**Biochemist:** The target is an SCP domain-containing protein from Rotaria.

Target sequence: MTQTNIDRANYCAAPLTIDPNVTAIARNYAQYMCSTQNFSHSGNTYQGKPLGENLYYTWSSVPININTINGADPVTFWYNEYVYYNFSSPGFSYSAGHFTQLVWQATTVFGIAICCTPDSTACYVVANYYPAGNYLNQFAQNVLQPPCSG

Starting minibinder: DRIKEMIREIKDAARSLFRSQGYDEDAESIAEEIDDFGERFSKGEASFLDLAEVLIDIAFVFSLTFPEDEDAKEVVKEFNSRAQEGYRR

Here is the predicted structure of the unmutated complex.
Amino acid sequence: MTQTNIDRANYCAAPLTIDPNVTAIARNYAQYMCSTQNFSHSGNTYQGKPLGENLYYTWSSVPININTINGADPVTFWYNEYVYYNFSSPGFSYSAGHFTQLVWQATTVFGIAICCTPDSTACYVVANYYPAGNYLNQFAQNVLQPPCSG
Amino acid sequence: DRIKEMIREIKDAARSLFRSQGYDEDAESIAEEIDDFGERFSKGEASFLDLAEVLIDIAFVFSLTFPEDEDAKEVVKEFNSRAQEGYRR
Repeated sequence: MTQTNIDRANYCAAPLTIDPNVTAIARNYAQYMCSTQNFSHSGNTYQGKPLGENLYYTWSSVPININTINGADPVTFWYNEYVYYNFSSPGFSYSAGHFTQLVWQATTVFGIAICCTPDSTACYVVANYYPAGNYLNQFAQNVLQPPCSG
Repeated sequence: DRIKEMIREIKDAARSLFRSQGYDEDAESIAEEIDDFGERFSKGEASFLDLAEVLIDIAFVFSLTFPEDEDAKEVVKEFNSRAQEGYRR
């Protein structure tokens, strides 16, 4: 069970399926940011529609072990933004935006990839989600507060 | 301070855009969040990378929700441009 689906279960969301096409999109964008050292959202689409996107960047003065950040640490970093989300006032919060996408009810598939610079001092992680989350006015029905009723 | 002024400009632009689209509650919420960020930044508890992430994440939500709105497109372009300047510092 992926860390993404463990976190989703905590917030009453069905597990996501890893989609190889969405993963390839995430990988290509991680490689783009890695090679250009540009940090921004891709604007990438899937099936003609926007993808949700969580980004993670880390830098170290010593080489990073890519195996220890193979998707687990960034997902937990995104998840821990739950402390900033106000379930009594559902809506967009940049402080919790990675969490709300992570647990977005309507999202069904995802892909995640990493690229580190050749000296391993910087790593970029991209997770793409389909259908995209974080649409304004859809937070109440897509970001559910535990305990889960089902 | 130039950065304090920039953070205030970002707050005002985001709040104004949310209000213009009819999201008054979100406008005040985002303004509070950006004020809190500015305080953390002045205390040395937030970095230019954190500022870049704030900008790109706000821009992403606008581009997702208002893809055809010309005022939203201008804010998105401005925020992304400022984010790249902050990231490269």

All structures and binding outcomes here are computed predictions, not laboratory measurements.

Where does the binder mutant Asp57Ser with Leu64Val stand against the starting design?

**Structural biologist:** Asp57 hydrogen-bonds to target His41, and Leu64 rests against target Pro50 and Tyr135. The mutant is predicted to fall behind, so the start remains the current lead. Ser57 loses the hydrogen bond, Val64 keeps only Tyr135, and binder Ile58 leaves target Tyr94. Either shorter side chain may lack reach.

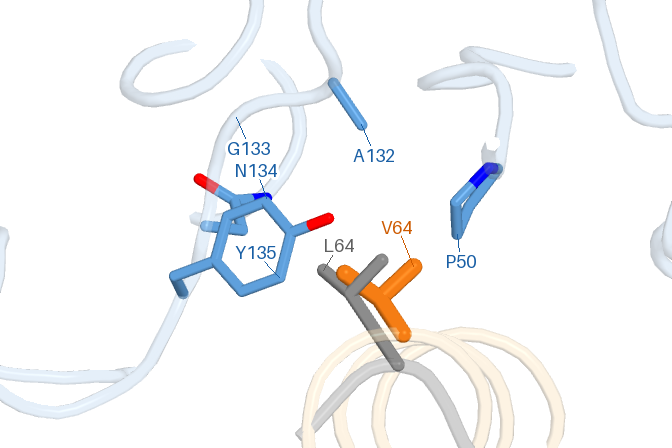
Leu64Val, with the old side chain gray, the new one orange, and target residues including Pro50 and Tyr135 blue. In every panel, a dashed line is a polar contact in that particular model; a bond that most other predictions lack is treated as absent in the text.

**Biochemist:** Is Asp26Phe likely to hurt the interaction?

**Structural biologist:** Asp26, in helix 2, only grazes target Gly91 and Phe92. The change is predicted to hurt badly. The mutant cannot be placed reliably, so poor room for a rigid ring is only a guess.

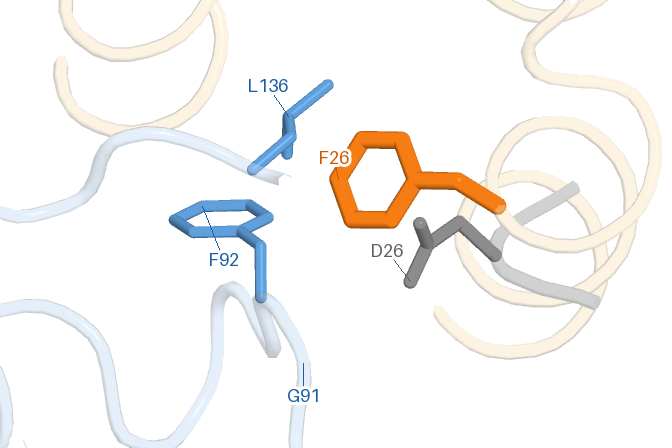
Asp26Phe beside target Gly91, Phe92 and Leu136.

**Biochemist:** How does Glu25Ile with Ile56Phe fare?

**Structural biologist:** Glu25 makes no lasting contact, while Ile56 in helix 3 lies against target Phe39, Ser40 and His41. The pair fares worse in the prediction. Phe56 misses His41, and binder Ile58 loses target Tyr94. The ring may fit poorly, though Glu25Ile could contribute.

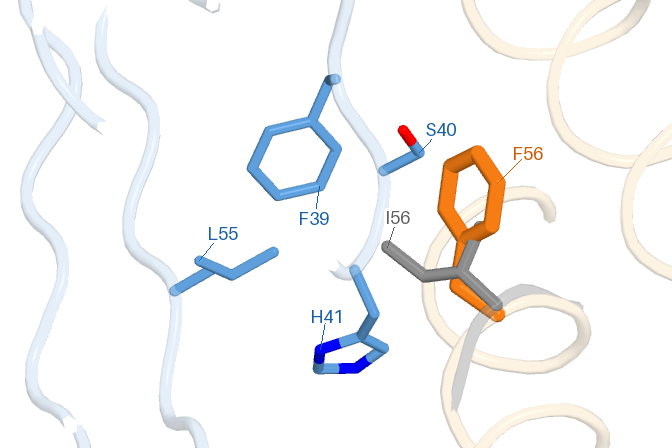
Ile56Phe beside target Phe39, Ser40 and His41.

**Biochemist:** Where does Glu33Val stand?

**Structural biologist:** Glu33, in helix 2, hydrogen-bonds to target Ser93, Ser95 and the Tyr94 backbone. Predicted binding falls far behind the current lead. No dependable arrangement emerges, plausibly because valine's side chain cannot hydrogen-bond to that loop.

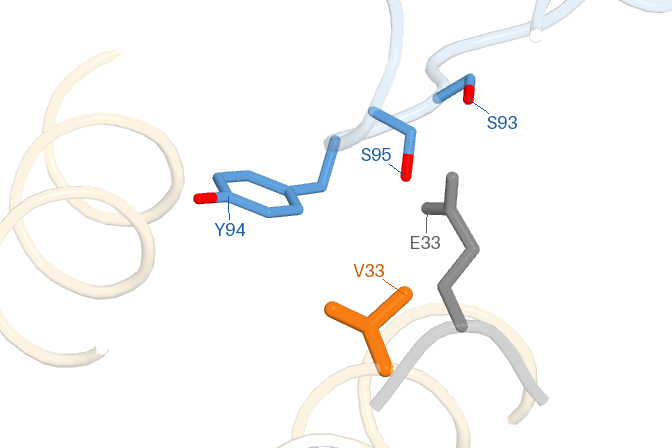
Glu33Val beside target Ser93, Tyr94 and Ser95.

**Biochemist:** Would Glu53Ala with Val61Thr hurt?

**Structural biologist:** Glu53 touches target Phe39 and hydrogen-bonds to His98; Val61 meets target Phe92 and Leu136. The expected harm is large. Ala53 merely brushes Phe39 and Thr61 keeps only Phe92, although binder Leu64 gains target Asn134. Lost packing or a hydroxyl among greasy neighbours could be responsible.

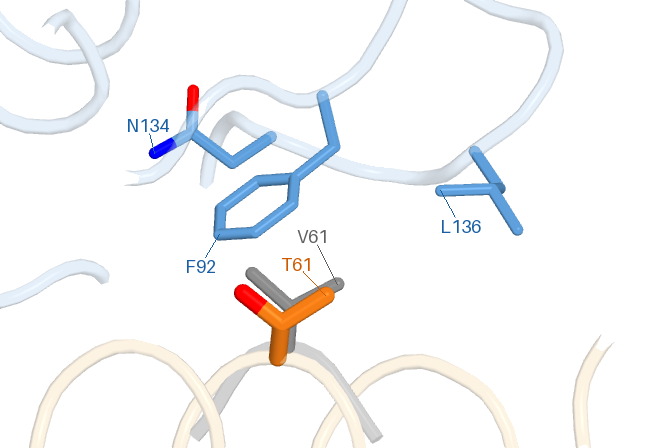
Val61Thr beside target Phe92, Asn134 and Leu136.

**Biochemist:** How does Ile30Arg with Leu64Asp fare?

**Structural biologist:** Ile30 sits against target Phe92, and Leu64 against target Pro50 and Tyr135. This mutant is computed to fare far worse. Its placement is uncertain, but both changes put charge into nonpolar contacts, which is probably costly.

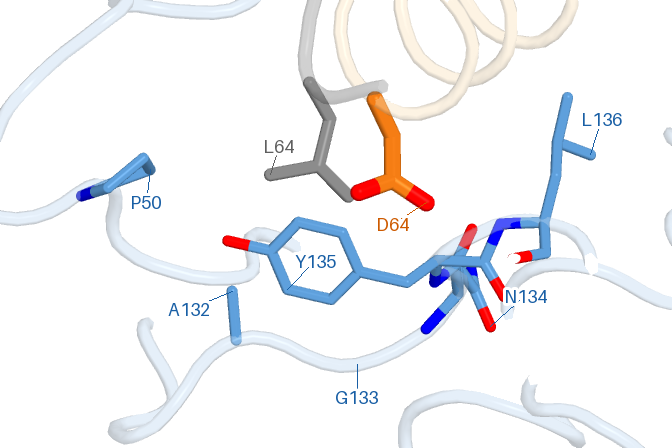
Leu64Asp, overlaid on the earlier design's pose, beside target Pro50 and Tyr135.

**Biochemist:** Where does Asp57Glu stand?

**Structural biologist:** Asp57, in helix 3, hydrogen-bonds to target His41. The mutant comes out ahead in predicted binding and becomes the current lead. Glu57 hydrogen-bonds to and packs against both His41 and His98 of the target. Its extra methylene apparently lets the carboxylate bridge them.

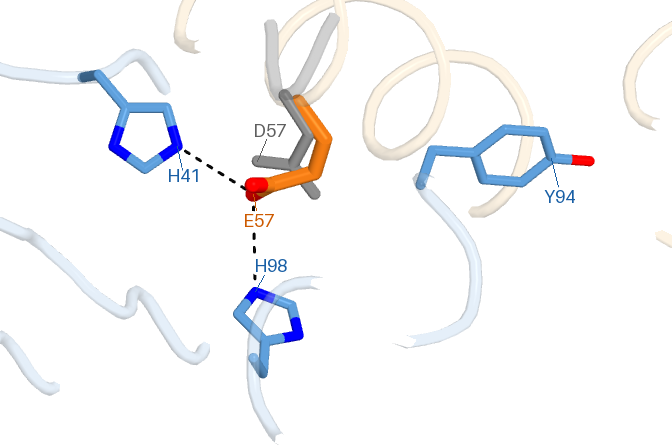
Asp57Glu beside target His41, Tyr94 and His98.

**Biochemist:** Is Ile58Leu likely to hurt?

**Structural biologist:** In the current lead, Ile58 contacts target Phe92 and Tyr94. Predicted binding stays about the same, so the change is not kept. Leu58 only skims Phe92, but binder Ile30 picks up Tyr94, perhaps compensating.

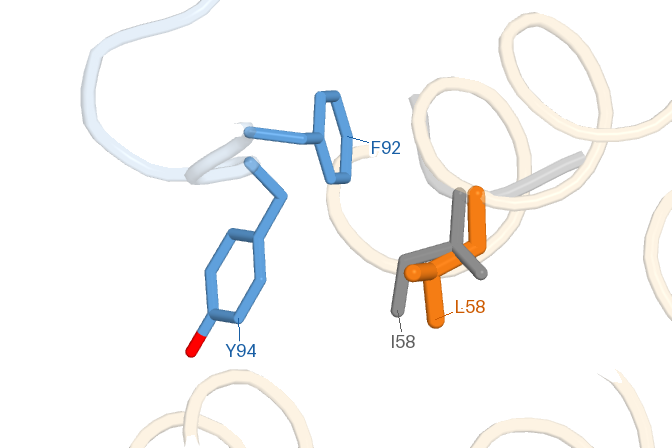
Ile58Leu beside target Phe92 and Tyr94.

**Biochemist:** How does Glu53Lys fare?

**Structural biologist:** Glu53 now just leans on target Phe39. The mutant fares about equally in the model and is set aside. Lys53 keeps that contact, while binder Ile30 gains target Tyr94 and binder Leu64 gains target Asn134. The side chain's carbon stretch may matter more than its charge.

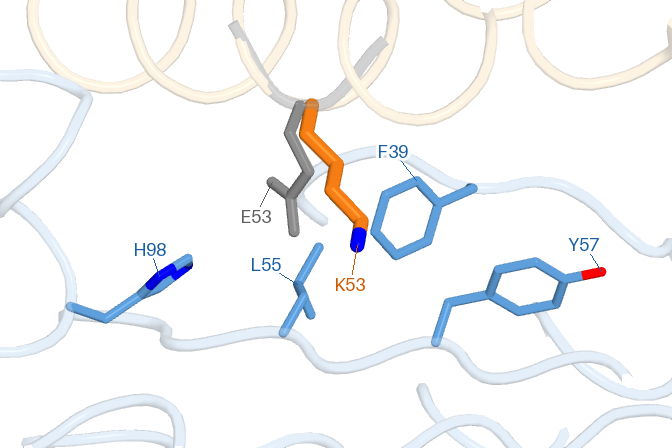
Glu53Lys beside target Phe39 and His98.

**Biochemist:** Where does Phe37His with Arg88Tyr stand?

**Structural biologist:** Phe37 grazes target Tyr94, and Arg88 in helix 4 grazes target Gln37 and Asn38. The prediction puts the pair far behind. His37 still grazes Tyr94, and Tyr88 packs against Gln37 and hydrogen-bonds to its backbone. However, binder Tyr87 loses its packing with Gln37 and Asn38 and its hydrogen bond to target Tyr124. That may outweigh the gain, though either change could be responsible.

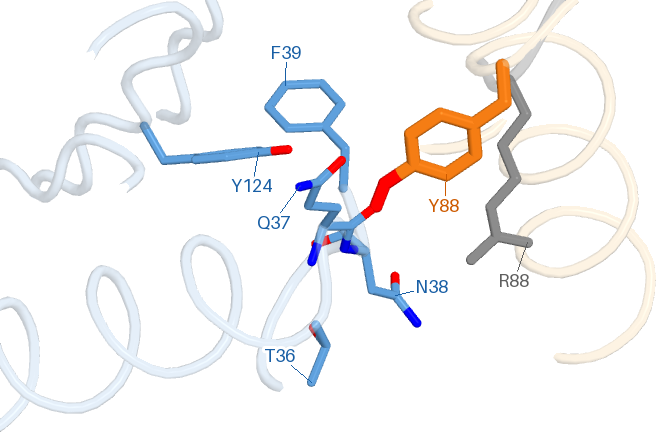
Arg88Tyr beside target Gln37, Asn38 and Tyr124.

**Biochemist:** Would Asp26Gln with Thr65Asn hurt?

**Structural biologist:** Asp26 lightly touches target Gly91, Phe92 and Leu136, and Thr65 in helix 3 rests on Leu136. The pair is predicted to help, and joins Glu57 in the current lead. Gln26 hydrogen-bonds to the Phe92 backbone and packs against Phe92 and Leu136. Asn65 hydrogen-bonds to the target backbone at Asn134 and Leu136, and lies against Tyr135 and Leu136. Among other shifts, binder Glu53 regains its bond to target His98, while binder Val61 loses Leu136. Amides seem suited to these exposed loop backbones, but neither change can be credited alone.

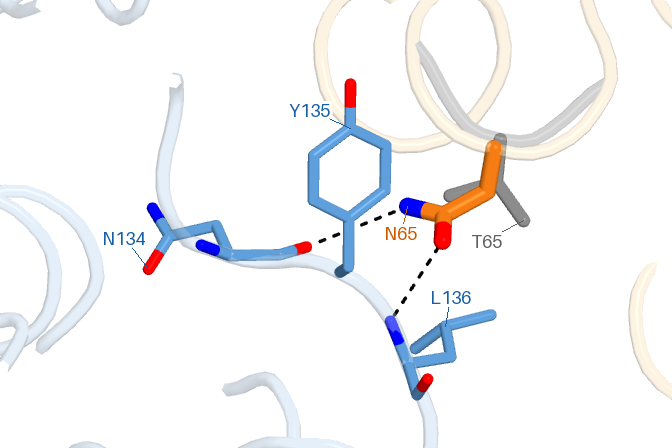
Thr65Asn beside target Asn134, Tyr135 and Leu136.

**Biochemist:** How does Val54Ala fare?

**Structural biologist:** Val54, in helix 3, touches target Tyr94. Modelled binding is about equal, so valine stays. Ala54 still reaches Tyr94, which may suffice despite some lost packing elsewhere.

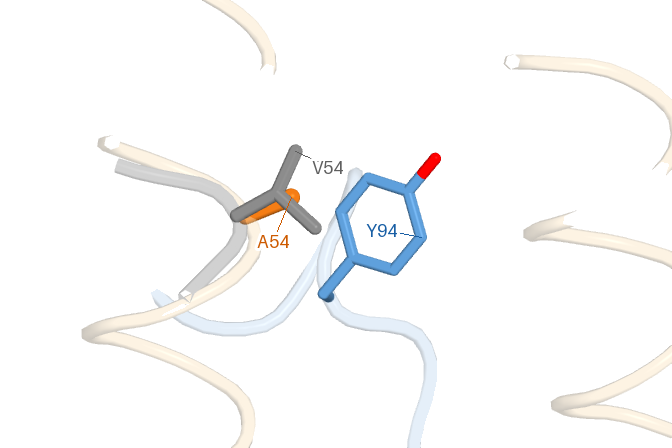
Val54Ala beside target Tyr94.

**Biochemist:** Where does Ser29Ala with Leu49Phe stand?

**Structural biologist:** Ser29 has no persistent contact, and Leu49 in helix 3 meets target Tyr57. The pair is predicted to be level with the current lead and is not kept. Ala29 stays off the target, while Phe49 adds target Phe39. Binder Glu53 loses its bond to target His98, possibly offsetting that.

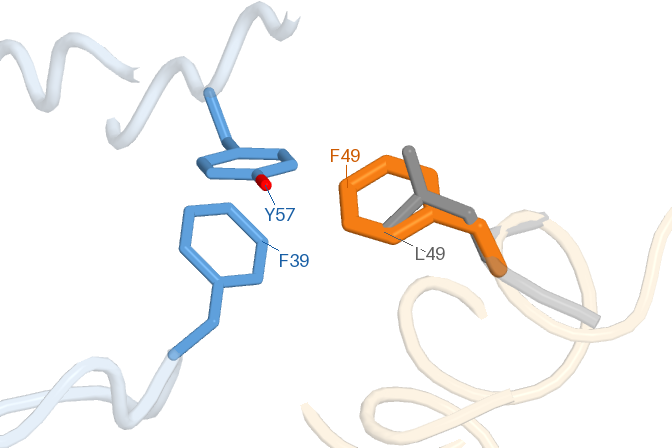
Leu49Phe beside target Phe39 and Tyr57.

**Biochemist:** Does Leu49Phe hurt on its own?

**Structural biologist:** Leu49 again starts against target Tyr57. Expected binding hardly moves, and leucine stays. The same contacts are traded, suggesting that Ser29Ala matters little.

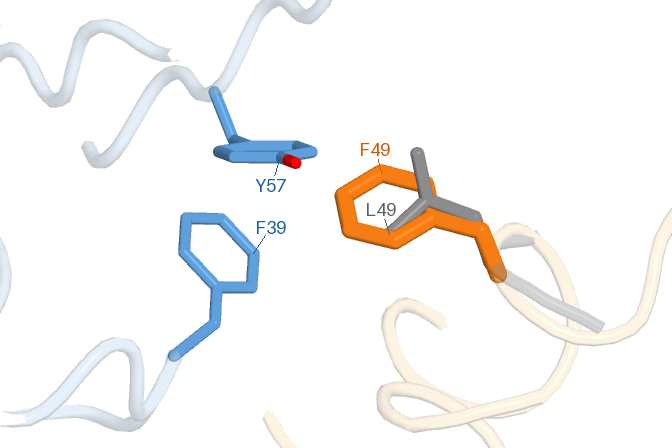
Leu49Phe with target Phe39 and Tyr57.

**Biochemist:** How does Ile34Val with Ile56Leu fare?

**Structural biologist:** Ile34 brushes target Tyr94; Ile56 covers target Phe39, Ser40 and His41. The pair fares about equally in the prediction and is not adopted. Val34 still brushes Tyr94, and Leu56 drops His41 as nearby contacts shift. Phe56 also misses His41, so that loss alone probably does not explain the earlier setback.

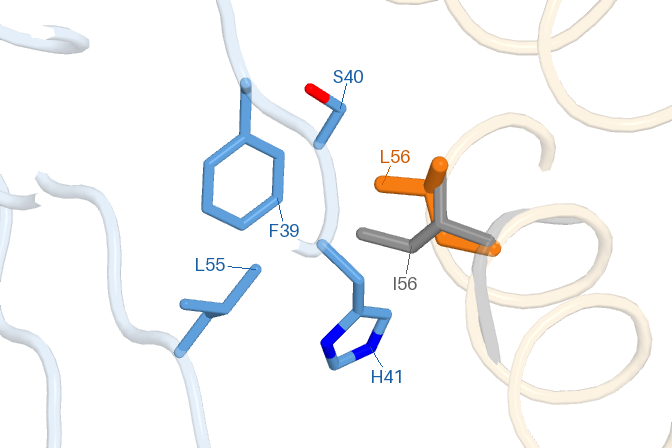
Ile56Leu beside target Phe39, Ser40 and His41.

**Biochemist:** Where does Glu9Lys stand?

**Structural biologist:** Glu9, in helix 1, has no stable contact with the target. Predicted binding is level, and the current lead stays. Lys9 makes none either, so the charge is probably too distant to matter.

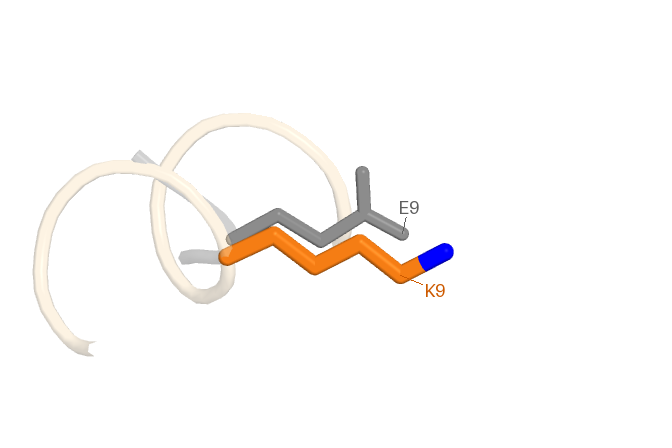
Glu9Lys, with no target residue near enough to draw.

**Biochemist:** Which design is best overall?

**Structural biologist:** The one carrying Asp26Gln, Asp57Glu and Thr65Asn. It is predicted to bind far better than the start, with a confidently modelled interface.

Its sequence: DRIKEMIREIKDAARSLFRSQGYDEQAESIAEEIDDFGERFSKGEASFLDLAEVLIEIAFVFSLNFPEDEDAKEVVKEFNSRAQEGYRR

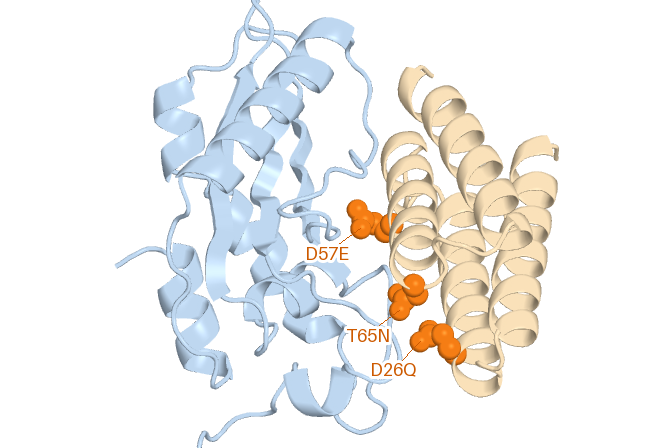
The final complex, with the target pale blue, the binder pale orange and the changed side chains as orange spheres.

**Biochemist:** What does this target want from a binder?

**Structural biologist:** The predictions favor polar side chains that reach their partners: binder Glu33 at the target's Ser93 to Ser95 loop, and binder Glu57 between target His41 and His98. They also favor the binder amides Gln26 and Asn65, assessed only together, against loop backbone.

Around these, they favor nonpolar packing: binder Ile30 and Val61 on target Phe92, an aliphatic residue at binder position 56 on target Phe39, and binder Leu64 on target Pro50 and Tyr135. Binder Phe18, Tyr23 and Phe66 surround target Leu136, binder Phe60 meets target His41, and binder Gln84 and Tyr87 hold the target's Gln37 to Phe39 stretch, though none of those is varied. Binder positions 49, 53, 54 and 58 tolerate some substitution.

The predictions argue against phenylalanine at binder position 26 and valine at 33. Less directly, since the evidence comes from paired changes, they disfavor shortening 57 and 64, adding charge or polarity at 30, 61 and 64, and disturbing Tyr87.